Q: The target is the ribonuclease P protein component from the Microgenomates group.

Target sequence: MLPRKSLLPLKKDFERIHKTGKIYDSSSFGLVVSFGAKDGPGAAFIVSKKIDRKSVIRHEVKRKLSDAASPFLPRLKNNTELVFLAKQKAKEATKEELTKETETILERARLLT

Starting minibinder: DDLDFFGDLSESDMRRVRLAVGIAAYIARRKYGESAEEKFIKYFGDPEFRRLLKKLMIALKNGDDDAASDAYDAIEDFIDNN

Predicted complex (target, then binder):
């Protein structure tokens, strides 16, 4: 294993990094996909304070997104890592709507086994 | 000093850097559409933007939800003002 000093040229680094990630957009959230997870698929959830300044509300939105994504995690292709980026609509979206949005993106991206 | 941000990262940390870059690219694309790539190359050269990406990477590594929200918002504010 080589220690790596990564004094990367910024343009080359951006192009390489940008090509390895996929970005998807939906009504209730954005989804960023990367490959490289070591311990199977994973998901993280970010809820901007601009969506709601109250931490309790942001936690509820995160929980709803997590619940909507949970059934798909065992079906993700190897080493898939997801980040859900909540939009304002996520506050009012039902879990069923979020689940359908998630499924649609994951099928379109061909990430489900 | 900003270049050292990338120089000593483990493979695991680089994975999280790639996620942070993808998140920032998402924000830029929502704001600027197809023009976002040209702007994003300029942002990546800015030491403050790279510092914000580091904040987001650390928050993701630690599973710190409030820190991730803060870093996300700071990146969005940077992109909105540049």
């Amino acid at each position: 294993m080589l220690p790596r000093k990564s004094l990367l040229p910024l343009k080359k680094d951006f192009e390489r990094i940008h090509k390895t990630g996929k970005i998807y957009d939906s009504s209730s959230f954005g989804l960023v996909v990367s490959f490289g997870a070591k311990d199977g698929p994973g998901a993280a959830f970010i809820v901007s304070k601009k969506i709601d300044r109250k931490s309790v509300i942001r936690h509820e939105v995160k929980r709803k997104l997590s619940d909507a994504a949970s059934p798909f995690l065992p079906r993700l292709k190897n080493n898939t890592e997801l980040v859900f980026l909540a939009k304002q609509k996520a506050k009012e979206a039902t879990k069923e709507e979020l689940t359908k949005e998630t499924e649609t993106i994951l099928e379109r991206a061909r990430l489900l086994t | 000093d900003d270049l050292d941000f990338f120089g000593d990262l483990s493979e695991s940390d680089m994975r999280r850097v790639r996620l942070a870059v993808g998140i920032a690219a998402y924000i830029a694309r929502r704001k600027y559409g197809e023009s976002a790539e040209e702007k994003f190359i300029k942002y990546f050269g800015d030491p403050e933007f790279r510092r914000l990406l580091k904040k987001l990477m650390i928050a993701l590594k630690n599973g710190d939800d409030d820190a991730a929200s803060d870093a996300y918002d700071a990146i969005e504010d940077f992109i909105d003002n540049n």

A: All structures and effects on binding described here come from computer prediction, not from laboratory measurement.

Q: The first trial takes the binder's methionine 14 to arginine and valine 17 to leucine, both in helix 2. What happens?

A: Predicted affinity increases, and this design becomes the baseline, which later trials build on until one outranks it. Neither original side chain holds a steady contact. Now Arg14 forms a salt bridge with target Asp13, and the longer Leu17 reaches target Phe14 and Ile17. The binder shifts, bringing its Phe6 against target Phe14 too. Pairing a charge and covering a hydrophobic patch could both help.

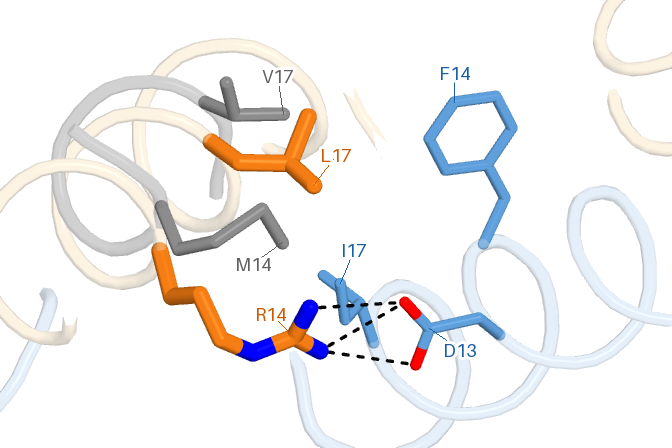
Methionine 14 to arginine and valine 17 to leucine beside target Asp13, Phe14 and Ile17, with old side chains gray, new ones orange and target residues blue. Only one of the repeated predictions is pictured each time, with dashes for its possible hydrogen bonds; the description keeps to bonds found in a majority of the models.

Q: What about leucine 19 to phenylalanine, phenylalanine 44 to tyrosine, aspartate 70 to alanine and aspartate 80 to glutamate?

A: The design ranks worse. Binder Leu19 lies on the target's strands, against Val32, Ser34 and Val83, while the bulkier ring leans toward target Ala43 and Ala44. Binder Tyr44 gives up target Glu15 and His18, and Ala70 cannot keep the salt bridge to target Lys49. Any of these might contribute.

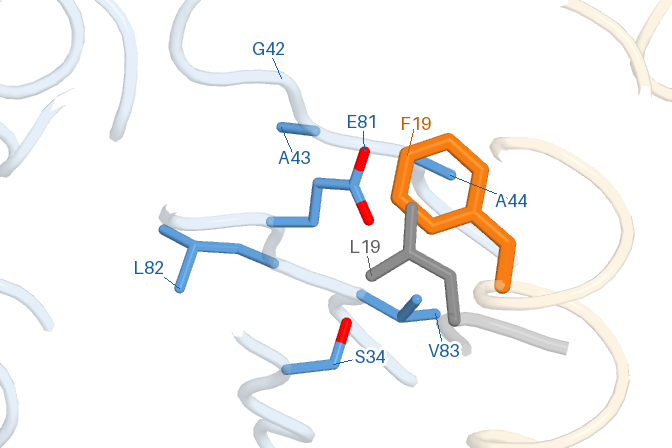
Leucine 19 to phenylalanine, with target Ser34, Ala43, Ala44 and Val83.

Q: And tyrosine 26 to tryptophan with glutamate 37 to aspartate?

A: Predicted affinity is lower. In helix 2, Trp26 adds contact with target Ile23 and Lys87 but drops the tyrosine's hydrogen bond to target Asp25. Binder Asp37 still bonds to target His18. Binder Phe6 and Leu17 both leave target Phe14, which may matter more than either local change.

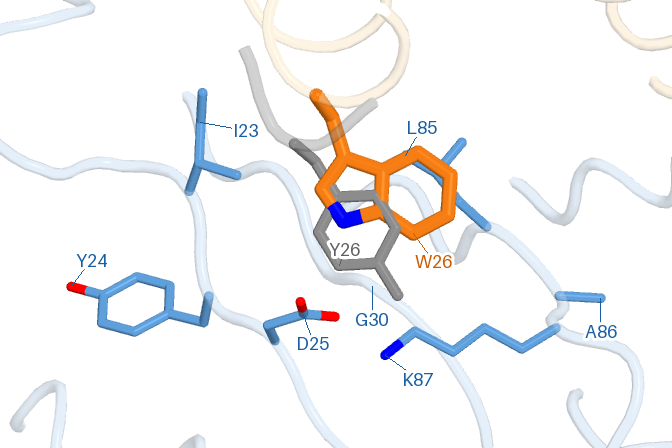
Tyrosine 26 to tryptophan, with target Ile23, Asp25, Leu85 and Lys87.

Q: How do leucine 17 to alanine and serine 69 to threonine fare?

A: They rank worse than the baseline. Binder Ala17 seems too short to reach target Phe14 and Ile17. In helix 5, Thr69 touches target Ser48 but lacks the serine's hydrogen bond to the backbone of target Val47. The binder moves, apparently loosened in two places.

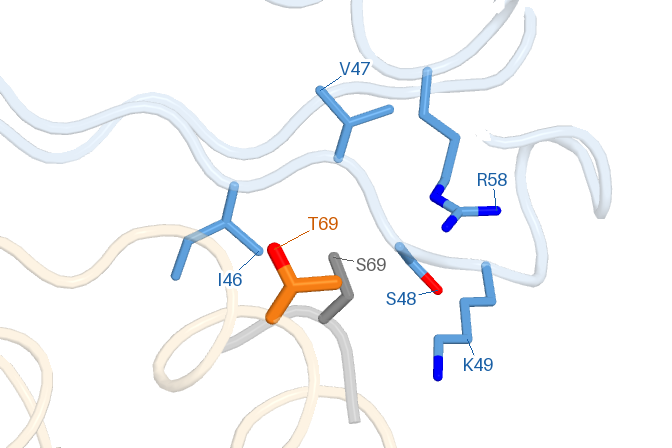
Serine 69 to threonine, with target Val47, Ser48 and Lys49.

Q: Suppose arginine 15 goes to phenylalanine and arginine 29 to asparagine.

A: Predicted affinity decreases. Binder Phe15 still rests on the target's Gly36 and Ala37 loop, but an uncharged ring cannot form the arginine's salt bridge with target Glu81. The shorter Asn29 only grazes target Ile23, so there is a plausible cost at each site.

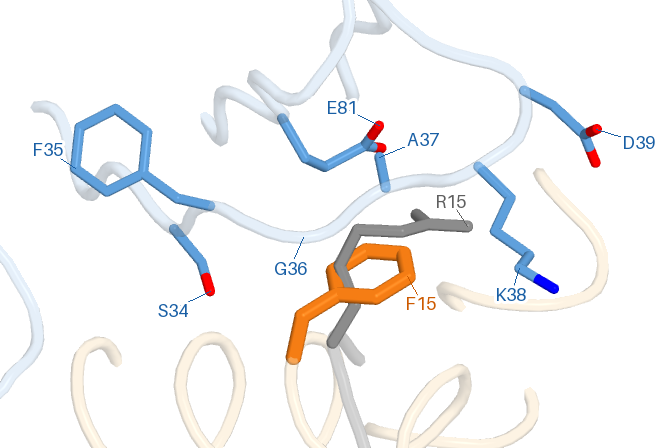
Arginine 15 to phenylalanine, with target Gly36, Ala37 and Glu81.

Q: What follows from serine 12 to lysine, arginine 29 to leucine, arginine 30 to tryptophan and arginine 50 to methionine?

A: This combination ranks worse. Binder Lys12 gains a salt bridge with target Asp39, and Trp30 removes a positive charge near target Lys87, both sensible on paper. But the binder settles differently: its Leu29 trades target Ile23 for His18, and its Met50, in helix 4, trades target Phe14 for Leu2 and Leu10. The rearrangement may outweigh the charge improvements.

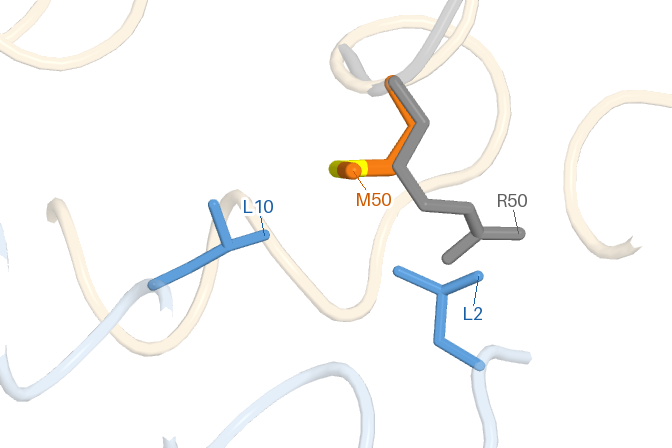
Arginine 50 to methionine near target Leu2 and Leu10, with the old binder laid onto the new pose.

Q: What of isoleucine 23 to tyrosine and phenylalanine 44 to tryptophan?

A: Predicted affinity is far lower. Binder Ile23 nestles among target Val32, Val83 and Leu85, and tyrosine keeps only Leu85 of these while reaching Ile46. In helix 3, Trp44 moves from target Glu15 and His18 toward Leu7 and Leu10. The whole binder shifts, suggesting that one or both larger side chains fit poorly.

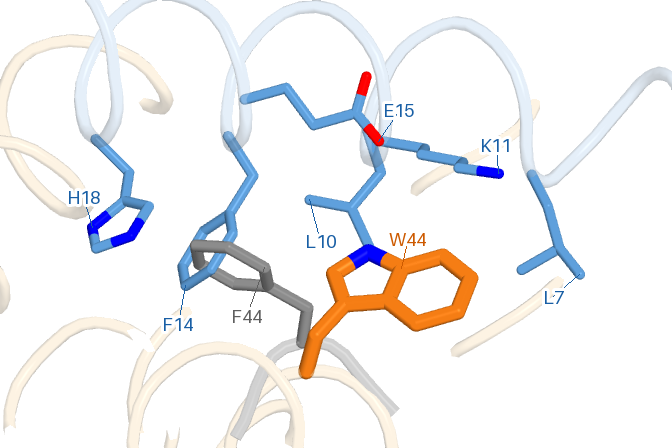
Phenylalanine 44 to tryptophan, with target Leu7, Leu10, Phe14 and His18.

Q: Next come leucine 19 to valine, arginine 29 to tyrosine, arginine 30 to asparagine and aspartate 65 to glutamate. The result?

A: It ranks worse. The shorter Val19 scarcely reaches target Val32, Ser34 and Val83, so this site may need leucine's length. Binder Tyr29 moves to target His18, Asn30 leaves target Lys87, and Glu65 preserves the salt bridge to target Lys62. In the altered pose, binder Phe6 and Leu17 also lose target Phe14.

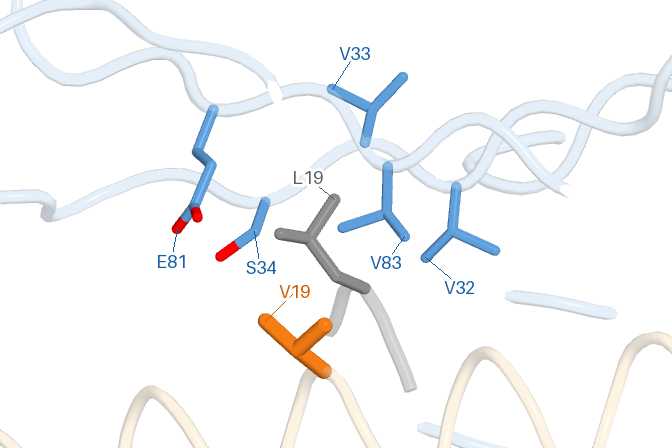
Leucine 19 to valine, with target Val32, Ser34 and Val83.

Q: How about leucine 17 to phenylalanine, arginine 29 to leucine, isoleucine 41 to serine and aspartate 65 to glutamine?

A: Predicted affinity decreases. Binder Phe17 lands on target Leu10 instead of Phe14 and Ile17, and Leu29 again turns to target His18. The small Ser41 loses contact with target Glu15, while neutral Gln65 touches target Lys62 without a salt bridge. The binder is displaced, and the causes cannot be separated.

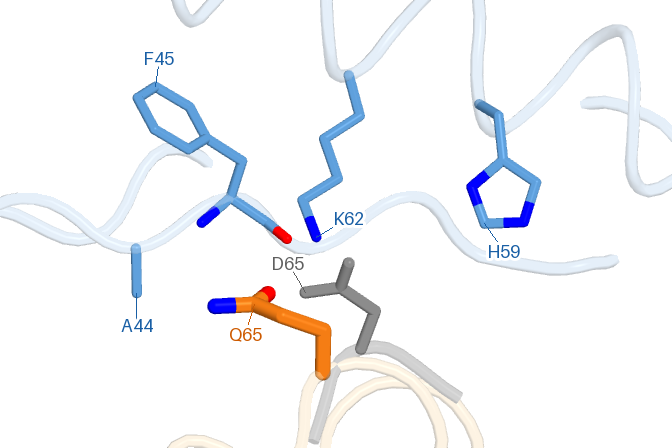
Aspartate 65 to glutamine, with target Phe45, His59 and Lys62.

Q: And serine 12 to alanine with phenylalanine 44 to arginine?

A: The pair ranks worse. Binder position 12 has no steady contact either way, making position 44 the likelier cause. The phenylalanine lies along a target helix at Phe14, Glu15 and His18, whereas the flexible, charged arginine ends up at target Leu8 and Leu10 as the binder repositions.

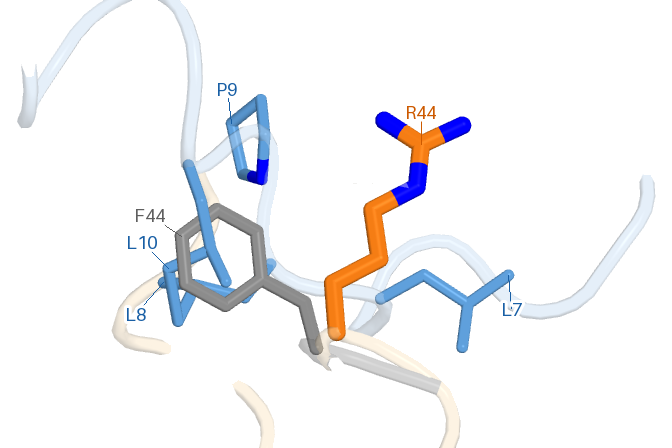
Phenylalanine 44 to arginine near target Leu8 and Leu10, with the old binder laid onto the new pose.

Q: What do alanine 25 to glutamate and arginine 30 to tyrosine do?

A: Predicted affinity decreases sharply. In helix 2, Glu25 gains a hydrogen bond to target His18 and contact with target Ile23, while Tyr30 sheds both the contact and the like-charge pairing with target Lys87. These local changes hardly explain so large a drop. Further off, binder Phe6 loses target Phe14, and binder Arg14 loses target Asp13.

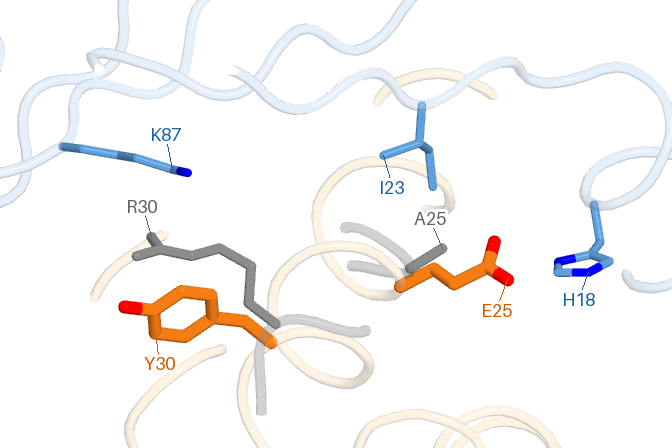
Alanine 25 to glutamate and arginine 30 to tyrosine, with target His18, Ile23 and Lys87.

Q: Consider tyrosine 26 to tryptophan, isoleucine 41 to methionine, phenylalanine 44 to leucine and aspartate 70 to glutamate.

A: That design ranks worse. Binder Trp26 spreads over target Ile23, Gly30, Leu85 and Lys87, this time with a hydrogen bond to target Asp25. However, Met41 only brushes target Phe14, Leu44 holds nothing steadily, and Glu70 loses the salt bridge to target Lys49. With the pose shifting, those losses could mask any benefit from the tryptophan.

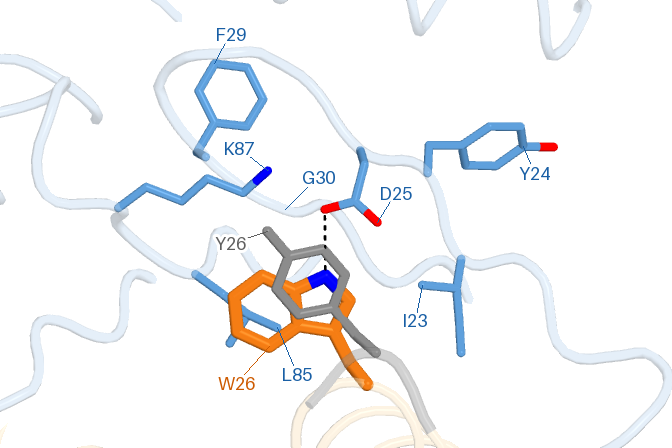
Tyrosine 26 to tryptophan, with target Ile23, Asp25, Gly30 and Leu85.

Q: What happens with leucine 17 to lysine and aspartate 65 to glutamate?

A: Predicted affinity is lower. Binder Glu65 keeps the salt bridge to target Lys62. Binder Lys17 finds target Asp13 but abandons target Phe14 and Ile17, and binder Phe6 comes away as well. A salt bridge seems a poor exchange for that hydrophobic packing.

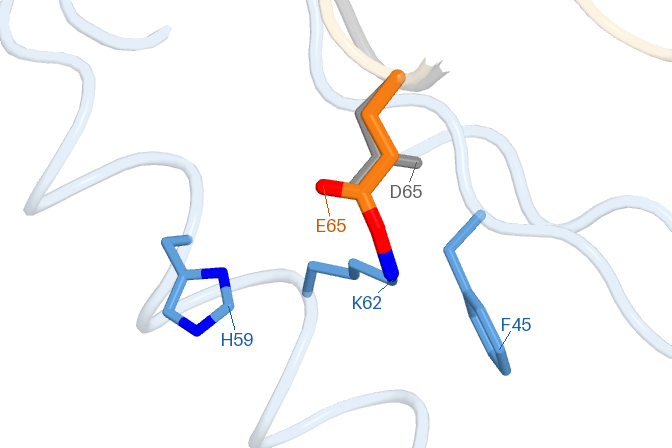
Aspartate 65 to glutamate, with target Phe45, His59 and Lys62.

Q: And arginine 16 to lysine, arginine 18 to lysine, isoleucine 41 to valine and leucine 60 to phenylalanine?

A: The design ranks far worse. Binder Arg18 hydrogen-bonds to target Ser34 and the backbone of Phe35. Lysine has the same charge but lacks arginine's broad hydrogen-bonding head, and it makes neither bond. Binder Val41 also loses target Glu15, and the pose changes. New contacts from Lys16 to target Glu81 and from Phe60 to target Ile46 apparently fail to compensate.

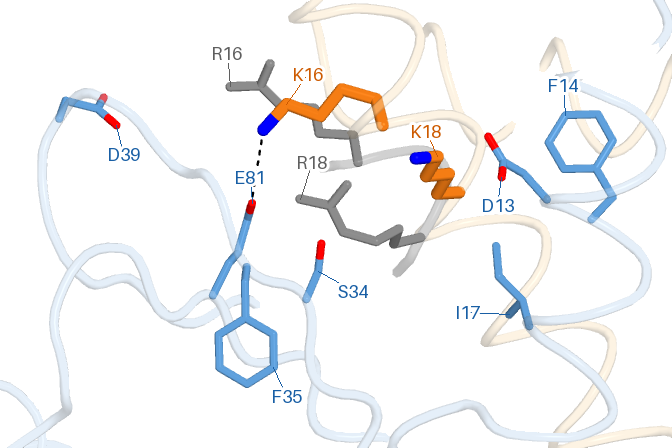
Arginine 18 to lysine and arginine 16 to lysine, with target Ile17, Ser34, Phe35 and Glu81.

Q: What about glycine 7 to alanine, arginine 15 to valine, tyrosine 26 to tryptophan and methionine 57 to isoleucine?

A: Predicted affinity is higher, and all of these mutations enter the baseline. Binder Trp26 adds target Ile23 and Lys87 while retaining the bond to Asp25. Binder Val15 stays on target Gly36 and Ala37 and gives up Glu81, but its neighbour Arg16 now pairs with target Asp39 and Glu81. Binder Ala7 and Ile57 have no steady contacts, though alanine may stabilize helix 1. Tryptophan also appears in designs that rank worse, so it cannot take the credit alone.

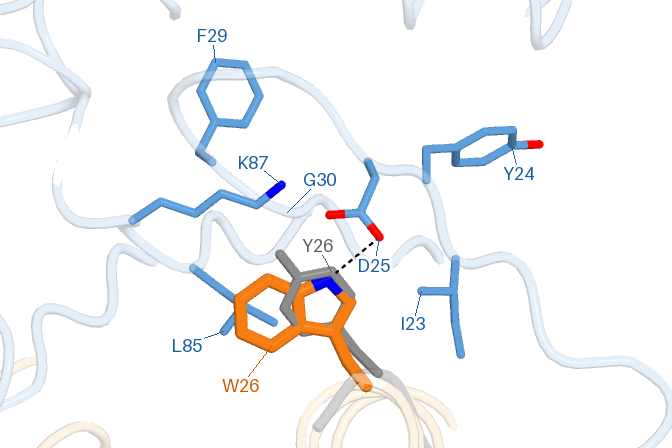
Tyrosine 26 to tryptophan, with target Ile23, Asp25, Leu85 and Lys87.

Q: How do phenylalanine 6 to tyrosine, arginine 50 to lysine, aspartate 70 to asparagine and aspartate 73 to serine compare?

A: They rank worse than the new baseline. The more polar Tyr6 leaves target Leu10 and Phe14, and binder Lys50 also lets go of Phe14. In helix 5, Asn70 changes little, while Ser73 keeps the bond to the backbone of target Lys49 but loses the one to Ser48. Both ends of the interface appear weakened.

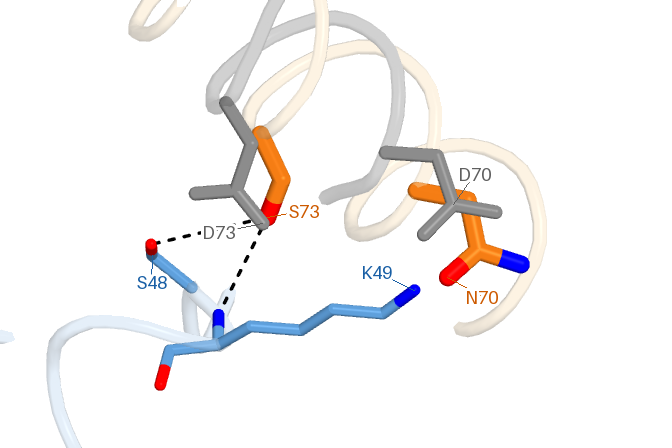
Aspartate 73 to serine and aspartate 70 to asparagine, with target Ser48 and Lys49.

Q: Suppose arginine 29 goes to lysine, glutamate 37 to arginine, leucine 60 to tryptophan and aspartate 77 to asparagine.

A: Predicted affinity is much lower. Binder Arg37, in helix 3, touches target His18 without the glutamate's hydrogen bond. Binder Trp60 presses on target Val83, perhaps crowding the interface, while positions 29 and 77 have little contact to lose. Binder Arg16 also forfeits its salt bridges, which may add to the cost.

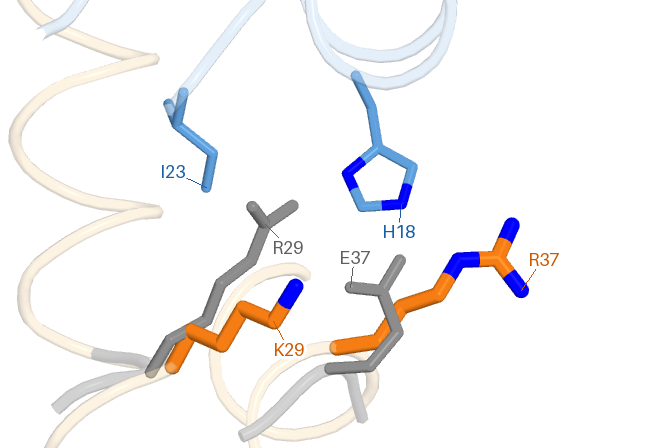
Glutamate 37 to arginine and arginine 29 to lysine, with target His18 and Ile23.

Q: What of valine 15 to arginine, arginine 18 to lysine, tryptophan 26 to phenylalanine and phenylalanine 40 to isoleucine?

A: The result ranks worse. Binder Lys18 again misses target Ser34 and Phe35, and Phe26 has no donor for a hydrogen bond to target Asp25. The restored Arg15 does not recover its bridge to target Glu81, and Ile40 swaps target His18 for Phe14. The missing hydrogen bonds are a plausible cause.

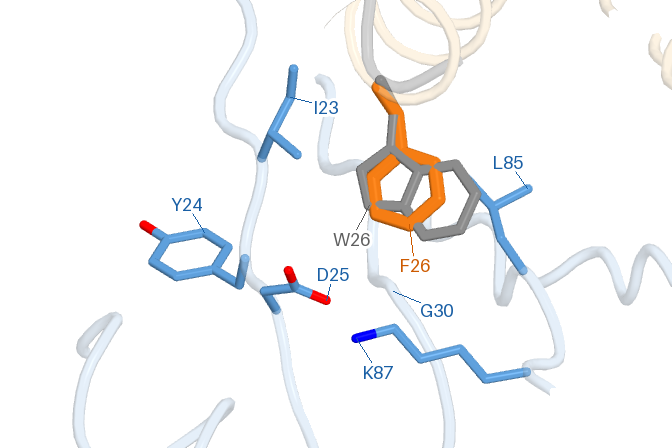
Tryptophan 26 to phenylalanine, with target Ile23, Asp25, Leu85 and Lys87.

Q: And arginine 14 to histidine with arginine 18 to tyrosine?

A: Predicted affinity decreases. The shorter, largely neutral His14 loses the salt bridge to target Asp13. Binder Tyr18 bonds to target Asp13 and Arg16 instead of Ser34 and Phe35, and binder Leu17 slips off its patch. The original arginines seem better placed to hold helix 2.

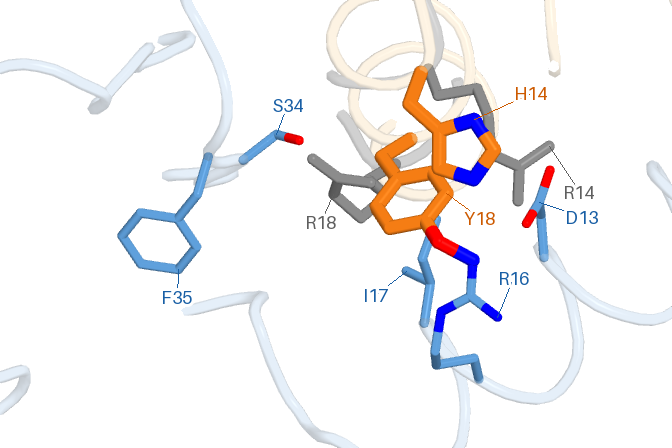
Arginine 18 to tyrosine and arginine 14 to histidine, with target Asp13, Arg16, Ser34 and Phe35.

Q: Which design is best overall?

A: The one combining methionine 14 to arginine and valine 17 to leucine with glycine 7 to alanine, arginine 15 to valine, tyrosine 26 to tryptophan and methionine 57 to isoleucine. It ranks far better than the start, and its interface is predicted with confidence.

Final sequence: DDLDFFADLSESDRVRLRLAVGIAAWIARRKYGESAEEKFIKYFGDPEFRRLLKKLIIALKNGDDDAASDAYDAIEDFIDNN

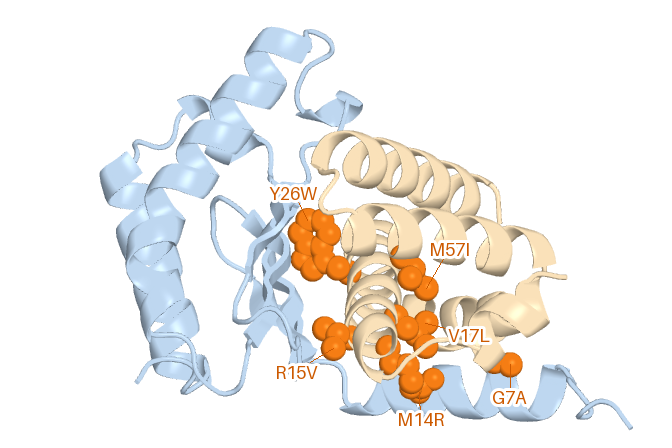
The final complex, with the target pale blue, the binder pale orange and side chains that differ from the start as orange spheres.

Q: What does this target want from a binder?

A: The predictions favor hydrophobic cover on two surfaces, though grouped mutations leave individual contributions uncertain. Binder Phe6, Leu17 and Phe44 gather around target Phe14. Medium-sized aliphatic side chains, binder Leu19 and Ile23, suit the strands around target Val32 and Val83. Beside them, position 26 appears to want an aromatic that can donate a hydrogen bond to target Asp25.

Among polar contacts, they favor binder arginines at 14 for target Asp13, at 16 for target Asp39 and Glu81, and at 18 for target Ser34 and Phe35. Binder Glu37 suits target His18. In helix 5, Ser69 and Asp73 bond to the target loop at Val47 and Ser48, Tyr72 covers target Ile46 and Leu85, and acidic residues at 65, 76 and 80 meet target Lys62 and Lys50.

They disfavor designs that resize binder positions 19 and 23, replace Leu17, Arg18 or Phe44, or add bulk at position 60. A new contact rarely seems worthwhile if it pulls the binder off target Phe14.